The target is an HTH cro/C1-type domain-containing protein from the Terrabacteria group.

Target sequence: MKTIRELRLEQEWTQFELALKVGVHPQAVYLWESGRRMPLVPQIRKLGQVFGLCSDEIALVEPTPSRQRVTRRAGRDRSPVDAPHDRQSGDSGDAEM

Starting antibody Fv, numbered sequentially along each chain: VH: DVQLQESGPSLVKPSQTLSLTCSVTGDSITSKRWSWIRKFPGNRLEYMGYVDISGGTVYNPSLKSRISITRDTSKNQYYLDLNSVTTEDTATYYCANFMGAYWGQGTLVTVSA VL: DIVLTQSPATLSVTPGNSVSLSCRASQSIYNSLHWYQQKSHESPRLLIKYAELRESGIPSRFSGSGSGTDFTLSINSVETEDFGMYFCQQLAGSHFTFGGGTKLEIK

Co-folded model of the target and the binder:
Amino acid sequence: MKTIRELRLEQEWTQFELALKVGVHPQAVYLWESGRRMPLVPQIRKLGQVFGLCSDEIALVEPTPSRQRVTRRAGRDRSPVDAPHDRQSGDSGDAEM
Amino acid sequence: DVQLQESGPSLVKPSQTLSLTCSVTGDSITSKRWSWIRKFPGNRLEYMGYVDISGGTVYNPSLKSRISITRDTSKNQYYLDLNSVTTEDTATYYCANFMGAYWGQGTLVTVSA
Amino acid sequence: DIVLTQSPATLSVTPGNSVSLSCRASQSIYNSLHWYQQKSHESPRLLIKYAELRESGIPSRFSGSGSGTDFTLSINSVETEDFGMYFCQQLAGSHFTFGGGTKLEIK
């Protein structure tokens, strides 16, 4: 089972490119990969489609113990928290790549 | 083991087209994205652009009117064409993969009358 | 364009001492920053990916940190083969850019 970061790096995608494929801001991808946010259920489902995997085949990075979400809950009903920080809109041009 | 090697002229006259070849061994040219980067006198690096897995291209906006990056999958090579060069285009030219893990040795191109 | 400002421009160090090199971005690039080393007459060598991931074959004395706009390359116990130029590169924008470089030289 591989993490989002491992799967993205295997594709040689930038965080912006993955964000565009999933329909999120690049900051969300950064926060998922760092374990500061869990993807929401629709986002986990989209990640599965993007990587050609079942959503439970994606290893999610667990947050620190004080912020840890239940991993069964993250895949549970697929309701992880989205990232609050945003990358500025000027990167939209990179998304086409 | 992936290896890249630049080839082409070392001297180009102003107003001509600078044309370089990057030969790739150890991987298929269609499995990765491939870049051109140049280093000016004074150690300034400039990202010129890349060709993607599908053959599409992305160029540095400052070069977009003069640059063309193409590939020939049968030769496992990709190319840089830079039109209408001036002495300010004098630089060492590198080919590299998109993520920067593999680089050619570089080739100095001098633009001089 | 996202501007990367590297400081200092030149850093003199005695082998065995540790150093930190700075790269600052004009806007947030999250962790989309690579570090390269370039010695005289050599091609750039990728050291660190995405602010903190050491490339295969890079000695553990090299480490990277930072996110957002402020990034650091650290070299623990500098060795004589470490002298040369160091560049940061951002991969977050529509067009990729490099910093102006830091020259690491023997004191």
């Amino acid at each position: 089972m591989k993490t989002i970061r491992e799967l993205r790096l295997e594709q040689e995608w930038t965080q912006f490119e993955l964000a565009l494929k999933v329909g999120v801001h690049p900051q969300a991808v950064y926060l998922w990969e760092s374990g500061r946010r869990m993807p929401l259920v629709p986002q986990i489902r989209k990640l599965g489609q993007v990587f050609g995997l079942c959503s439970d085949e994606i290893a999610l990075v667990e947050p620190t113990p004080s912020r840890q979400r239940v991993t069964r809950r993250a895949g549970r009903d697929r309701s992880p928290v989205d990232a609050p920080h945003d990358r500025q809109s000027g990167d939209s041009g990179d998304a086409e790549m | 083991d992936v290896q890249l090697q630049e080839s082409g002229p070392s001297l180009v006259k102003p107003s001509q087209t600078l044309s370089l070849t990057c030969s790739v061994t150890g991987d298929s040219i269609t499995s990765k994205r491939w870049s051109w980067i140049r280093k000016f006198p004074g150690n300034r690096l400039e990202y010129m652009g890349y060709v993607d897995i599908s053959g599409g291209t992305v160029y540095n906006p400052s070069l977009k009117s003069r640059i063309s990056i193409t590939r020939d999958t049968s030769k496992n090579q990709y190319y840089l064409d830079l039109n209408s060069v001036t002495t300010e285009d004098t630089a060492t030219y590198y080919c590299a993969n998109f993520m920067g893990a593999y680089w050619g040795q570089g080739t100095l191109v001098t633009v001089s009358a | 364009d996202i501007v990367l400002t590297q400081s200092p421009a030149t850093l003199s160090v005695t082998p065995g001492n540790s150093v930190s090199l700075s790269c600052r971005a004009s806007q947030s690039i999250y962790n989309s920053l690579h570090w390269y080393q370039q010695k005289s007459h050599e091609s750039p060598r990728l050291l660190i990916k995405y602010a903190e991931l050491r490339e295969s074959g890079i000695p553990s004395r090299f480490s990277g940190s930072g996110s957002g706009t402020d990034f650091t390359l650290s070299i623990n116990s500098v060795e004589t083969e470490d002298f040369g130029m160091y560049f940061c590169q951002q991969l977050a924008g529509s067009h990729f850019t490099f910093g102006g470089g830091t020259k690491l030289e023997i004191k």

All structures and binding effects are model predictions, and experiments might show otherwise.

## Design 1: VH 50 and VL 30

VH Y50→E in CDR-H2 and VL Y30→S in CDR-L1 together have a negative predicted effect, so the starting Fv remains the template. VL Y30 lies against target P26, Q27 and Y30, a helical patch that serine is probably too small to cover. VH Y50 grazes target E17, which glutamate could repel. The variant cannot be placed reliably, and either edit may be responsible.

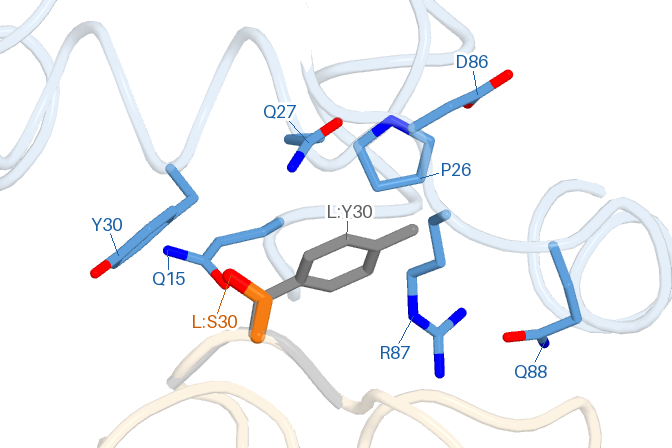
VL Y30→S on the template's pose, with the old side chain gray, the new one orange and target residues, including P26, Q27 and Y30, blue. Dashes in these pictures mark polar contacts in a single prediction; the discussion ignores those that don't recur across predictions.

## Design 2: VH 58, VL 32 and VL 93

For VH V58→T, VL S32→N and VL G93→N, the predicted effect is positive, and all three enter the template. VH 58 in CDR-H2 makes no lasting contact either way, and VL 32 in CDR-L1 keeps its hydrogen bond to target Q15. VL N93 in CDR-L3 now brushes target F16, and the pose shifts. These modest contact changes do not clearly explain the gain.

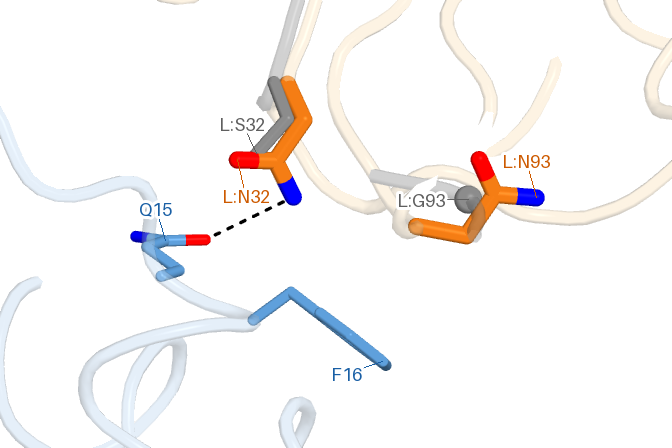
VL S32→N and G93→N near target Q15 and F16, overlaid in the new pose.

## Design 3: VL 30

VL Y30→R has a strongly negative predicted effect. No reliable binding mode emerges once the ring against target P26, Q27 and Y30 is replaced. Arginine is long, but its flexible, charged side chain seems a poor substitute for an aromatic face.

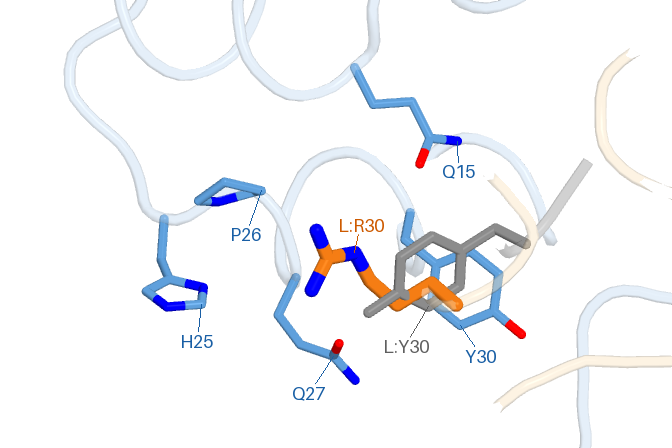
VL Y30→R beside target Q15, H25, P26, Q27 and Y30.

## Design 4: VL 93

With VL N93→M, the predicted effect is strongly negative. Asparagine only skims target F16, yet methionine leaves the pose uncertain. So light a contact does not explain the loss, although a longer, nonpolar side chain may fit this loop poorly.

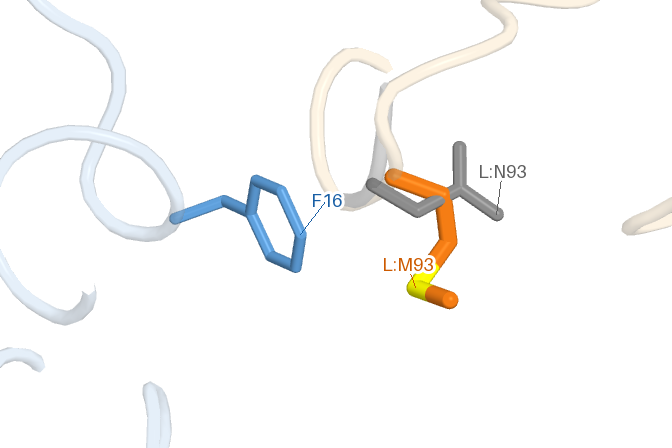
VL N93→M near target F16, on the template's pose.

## Design 5: VL 32

The reversion VL N32→S has a strongly positive predicted effect and is carried forward. Both residues hydrogen-bond to target Q15, but the pose shifts, suggesting that the shorter serine makes this bond with a better overall fit. The improvement over the starting Fv therefore rests on VH T58, VL N93 or both.

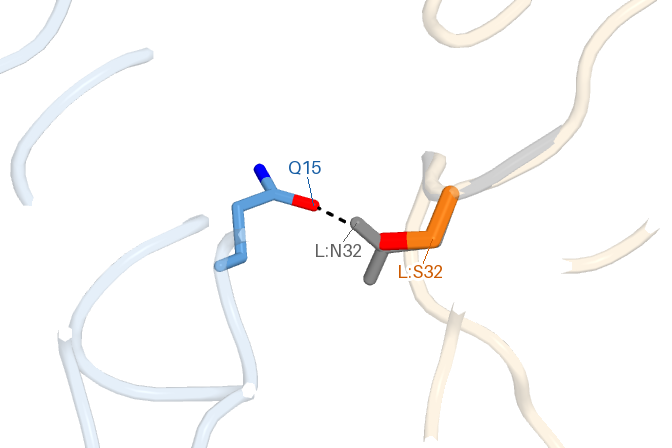
VL N32→S beside target Q15, overlaid in the new pose.

## Design 6: VH 98 and VL 94

Pairing VH F98→N in CDR-H3 with VL S94→T in CDR-L3 gives a large negative predicted effect. In the template, VH F98 rests on target loop residue T14, while VL S94 just reaches target F16. The variant has no dependable pose. Losing the ring is a plausible cause, though the edits are not separated.

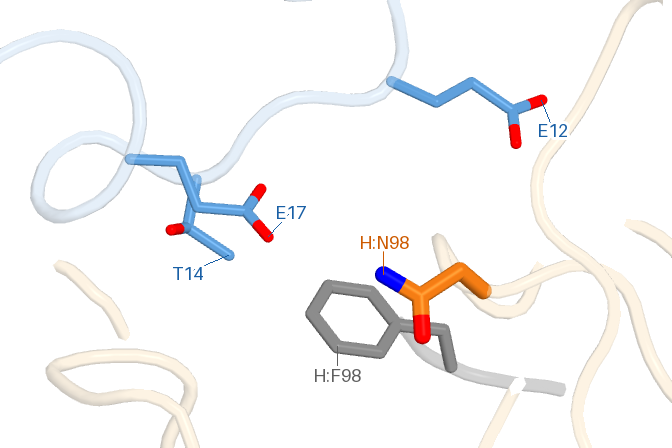
VH F98→N with target E12, T14 and E17.

## Design 7: VH 98, VL 92 and VL 96

The predicted effect of VH F98→S, VL A92→G and VL F96→L is strongly negative. All three shrink side chains: VH F98 lies against target T14, and in CDR-L3, VL A92 and F96 lightly touch target F16 and T14, respectively. No convincing complex results, perhaps because too little nonpolar surface remains there.

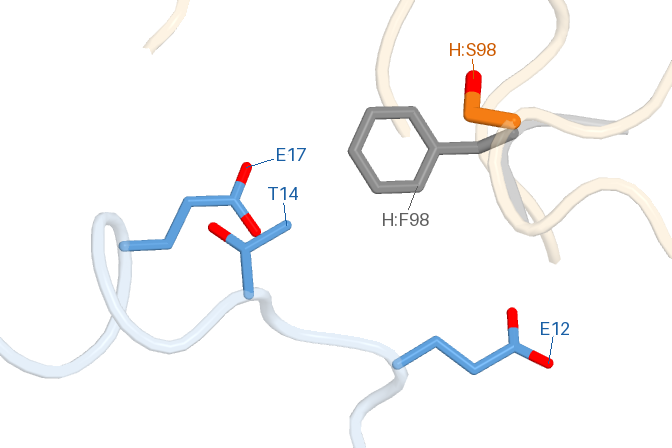
VH F98→S near target E12, T14 and E17, on the template's pose.

## Design 8: VH 98 and VL 30

VH F98→Y with VL Y30→W yields a positive predicted effect, and both join the template. VH Y98 trades packing on target T14 for packing and a hydrogen bond with target E17, whose carboxylate suits a hydroxyl donor. The broader VL W30 retains target P26, Q27 and Y30 and adds Q15 and H25. In CDR-L2, VL Y50 also gains a hydrogen bond to the target W13 backbone. Either edit, or both, could supply the benefit.

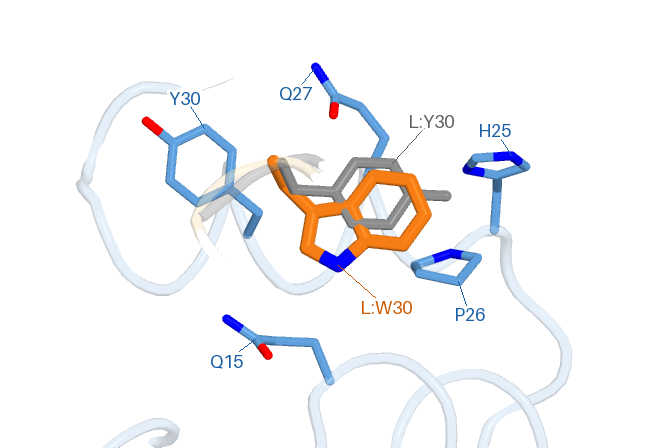
VL Y30→W with target Q15, H25, P26, Q27 and Y30.

## Design 9: VH 33, VH 50 and VL 91

Combining VH R33→G, VH Y50→E and VL L91→F makes the predicted effect strongly negative. Glycine in CDR-H1 cannot replace arginine's salt bridge with target E17 or its hydrogen bond to the target E12 backbone. VH E50 could add repulsion near that acidic patch, and VL F91 in CDR-L3 may crowd target T14, where leucine packs. Without a trustworthy pose, the causes stay unresolved.

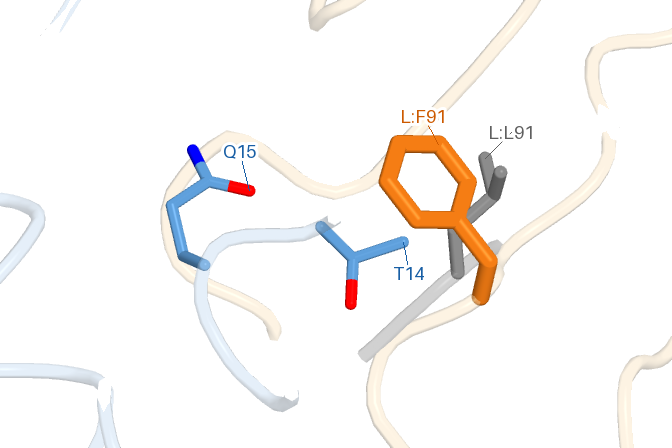
VL L91→F near target T14 and Q15, on the template's pose.

## Design 10: VL 31, 50 and 94

VL N31→K, Y50→Q and S94→P produce a large negative predicted effect. In the template, VL N31 in CDR-L1 hydrogen-bonds to target Q15 and contacts target Y30. VL Y50 covers target R8, L9 and Q15 and hydrogen-bonds to R8 and the W13 backbone. The variant's placement is uncertain, plausibly because both sets of contacts are disturbed, while proline may reshape CDR-L3 near target F16.

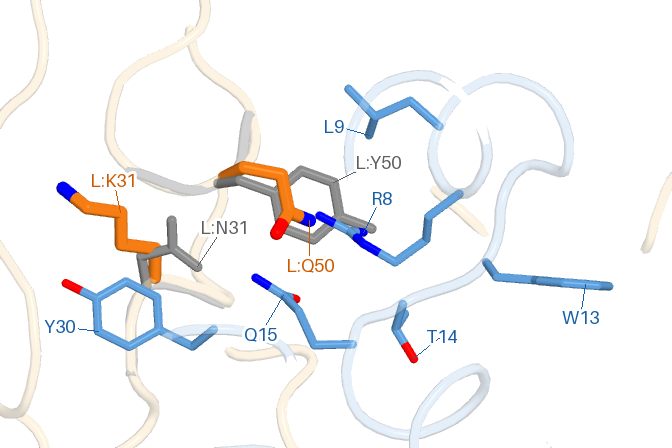
VL Y50→Q and N31→K near target R8, L9, W13, Q15 and Y30, on the template's pose.

## Design 11: VL 32 and 52

For VL S32→G with VL E52→S, the predicted effect is strongly negative. Glycine lacks the hydroxyl that can bond to target Q15, and serine in CDR-L2 lacks the charge that pairs with target R5. Either loss could explain why no reliable pose is found.

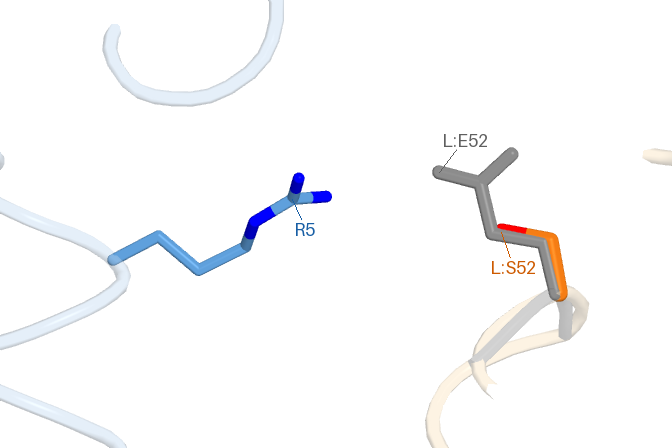
VL E52→S beside target R5, on the template's pose.

## Design 12: VH 98 and VL 50

VH Y98→F and VL Y50→L carry a large negative predicted effect. VH F98 returns to target T14, giving up the bond to E17. VL L50 contacts target R5 in place of R8, L9, W13 and Q15. The pose shifts, VL W30 and S32 lose their contacts with target Q15, and VH K32 in CDR-H1 loses its salt bridge to target E12. The disruption thus appears to spread across both chains.

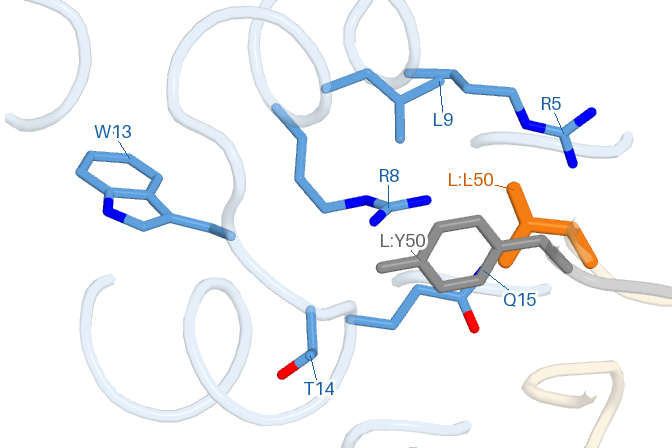
VL Y50→L among target R5, R8, L9, W13 and Q15.

## Design 13: VH 98

On its own, VH Y98→K has a strongly negative predicted effect. Lysine forms a salt bridge with target E17 and a hydrogen bond to the E12 backbone, but VH R33 loses those same interactions. VH K32 also exchanges its salt bridge with target E12 for packing. Although VH R33 finds other bonds to target Q11 and E12, the added charge seems to displace an existing network.

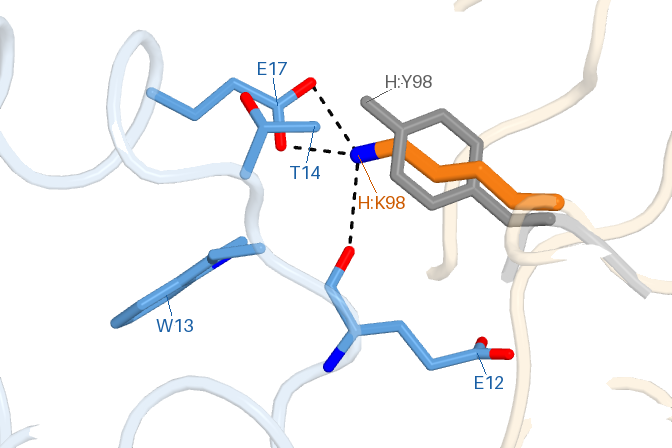
VH Y98→K near target E12, W13, T14 and E17, overlaid in the new pose.

## Design 14: VL 31 and 32

The predicted effect of VL N31→D plus VL S32→N is strongly negative. VL D31 stays against target Y30 but swaps the Q15 hydrogen bond for a salt bridge with target R5, while VL N32 still bonds to target Q15. In the shifted pose, VH K32 loses its bridge to target E12, VL W30 its packing on target Q15, and VL Y50 its bond to target R8. The new charge pair apparently cannot compensate.

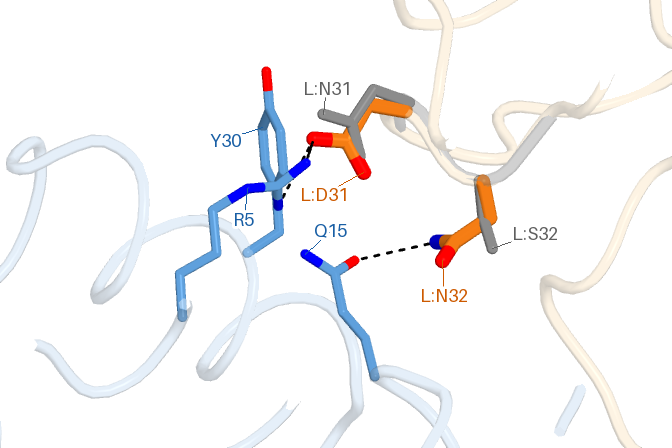
VL N31→D and S32→N near target R5, Q15 and Y30, overlaid in the new pose.

## Design 15: VH 32, VH 98 and VL 32

Together, VH K32→S, VH Y98→F and VL S32→T have a large negative predicted effect. The VH edits remove the charge facing target E12 and the hydroxyl facing target E17. Threonine keeps a hydroxyl for target Q15, but its methyl group may crowd the site. The pose is too uncertain to distinguish these possibilities.

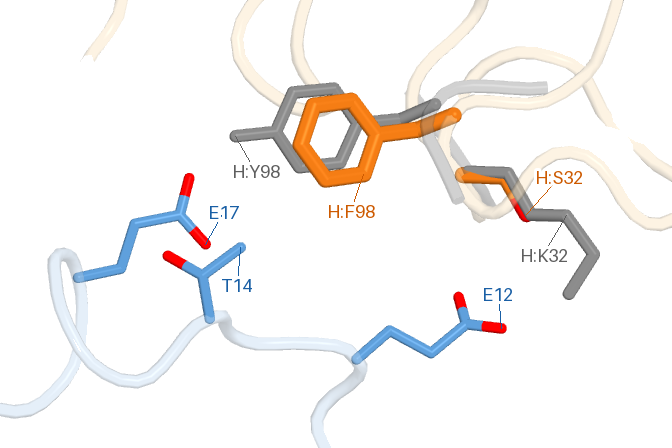
VH Y98→F and K32→S near target E12, T14 and E17, on the template's pose.

## Design 16: VL 92

With VL A92→L alone, the predicted effect is strongly negative. Alanine makes only glancing contact with target F16, and the leucine variant cannot be positioned with confidence. Despite the hydrophobic neighbor, there may be little room for added bulk.

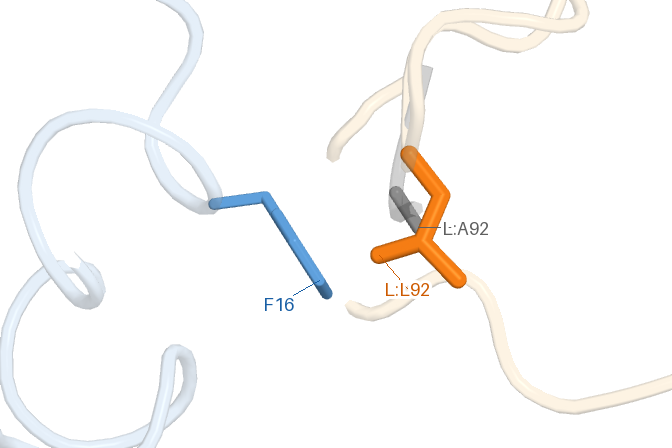
VL A92→L beside target F16.

## Design 17: VH 50, VL 50 and VL 93

For VH Y50→H, VL Y50→F and VL N93→S, the predicted effect is about neutral, and the template stands. VH H50 loses a marginal contact with target E17, VL S93 still brushes target F16, and VH M99 gains packing on target W13. VL F50 lacks both of tyrosine's hydrogen bonds but covers target R8, L9, T14 and Q15. The ring may therefore matter more than the hydroxyl, unless the other edits mask a loss.

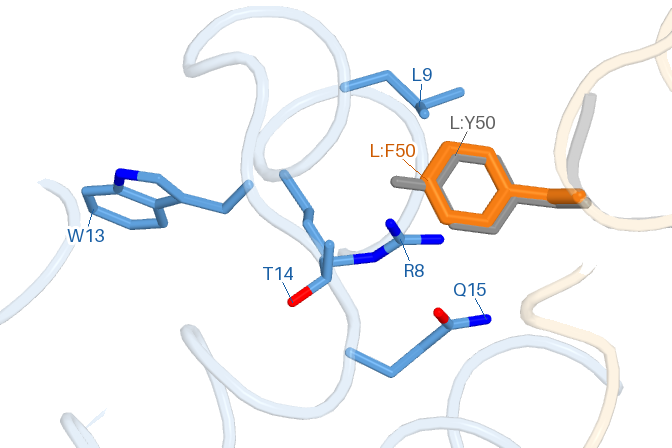
VL Y50→F among target R8, L9, W13, T14 and Q15.

## The resulting Fv and the target's preferences

Design 8 is the best overall, with predicted binding far better than that of the starting Fv. It carries VH V58→T, VH F98→Y, VL Y30→W and VL G93→N.

Final sequence: VH: DVQLQESGPSLVKPSQTLSLTCSVTGDSITSKRWSWIRKFPGNRLEYMGYVDISGGTTYNPSLKSRISITRDTSKNQYYLDLNSVTTEDTATYYCANYMGAYWGQGTLVTVSA VL: DIVLTQSPATLSVTPGNSVSLSCRASQSIWNSLHWYQQKSHESPRLLIKYAELRESGIPSRFSGSGSGTDFTLSINSVETEDFGMYFCQQLANSHFTFGGGTKLEIK

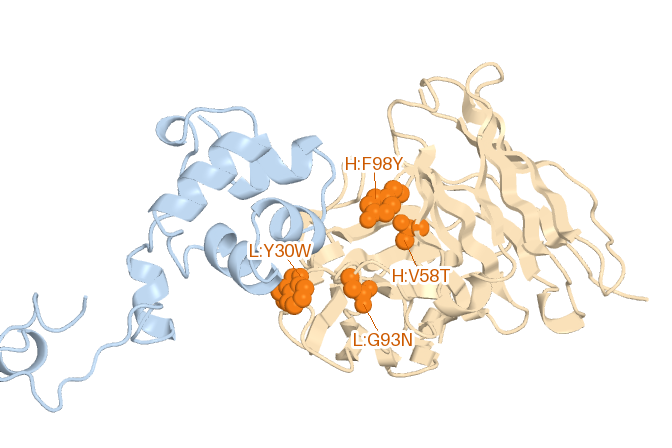
The final complex, with the target pale blue, the binder pale orange and side chains that differ from the start as orange spheres.

The predictions favor aromatic side chains at three positions: VL W30 over target H25, P26, Q27 and Y30; tyrosine or possibly phenylalanine at VL 50 against target R8 and L9; and VH Y98 at target E17. Target Q15 is best served by compact, neutral hydrogen-bonding partners, VL N31 and S32, with serine clearly preferred to asparagine at VL 32.

Complementary charges flank these contacts, with VH K32 and R33 facing target E12 and E17, and VL E52 facing target R5. VH M99 and VL L91 add packing on target E12 and T14, respectively. These roles rest on modelled contacts, since none of these five residues is edited alone.

The predictions most directly disfavor arginine at VL 30, lysine at VH 98, and bulky aliphatic residues at VL 92 or 93 beside target F16. More broadly, they favor extending contacts while preserving the existing polar network over adding a salt bridge at that network's expense.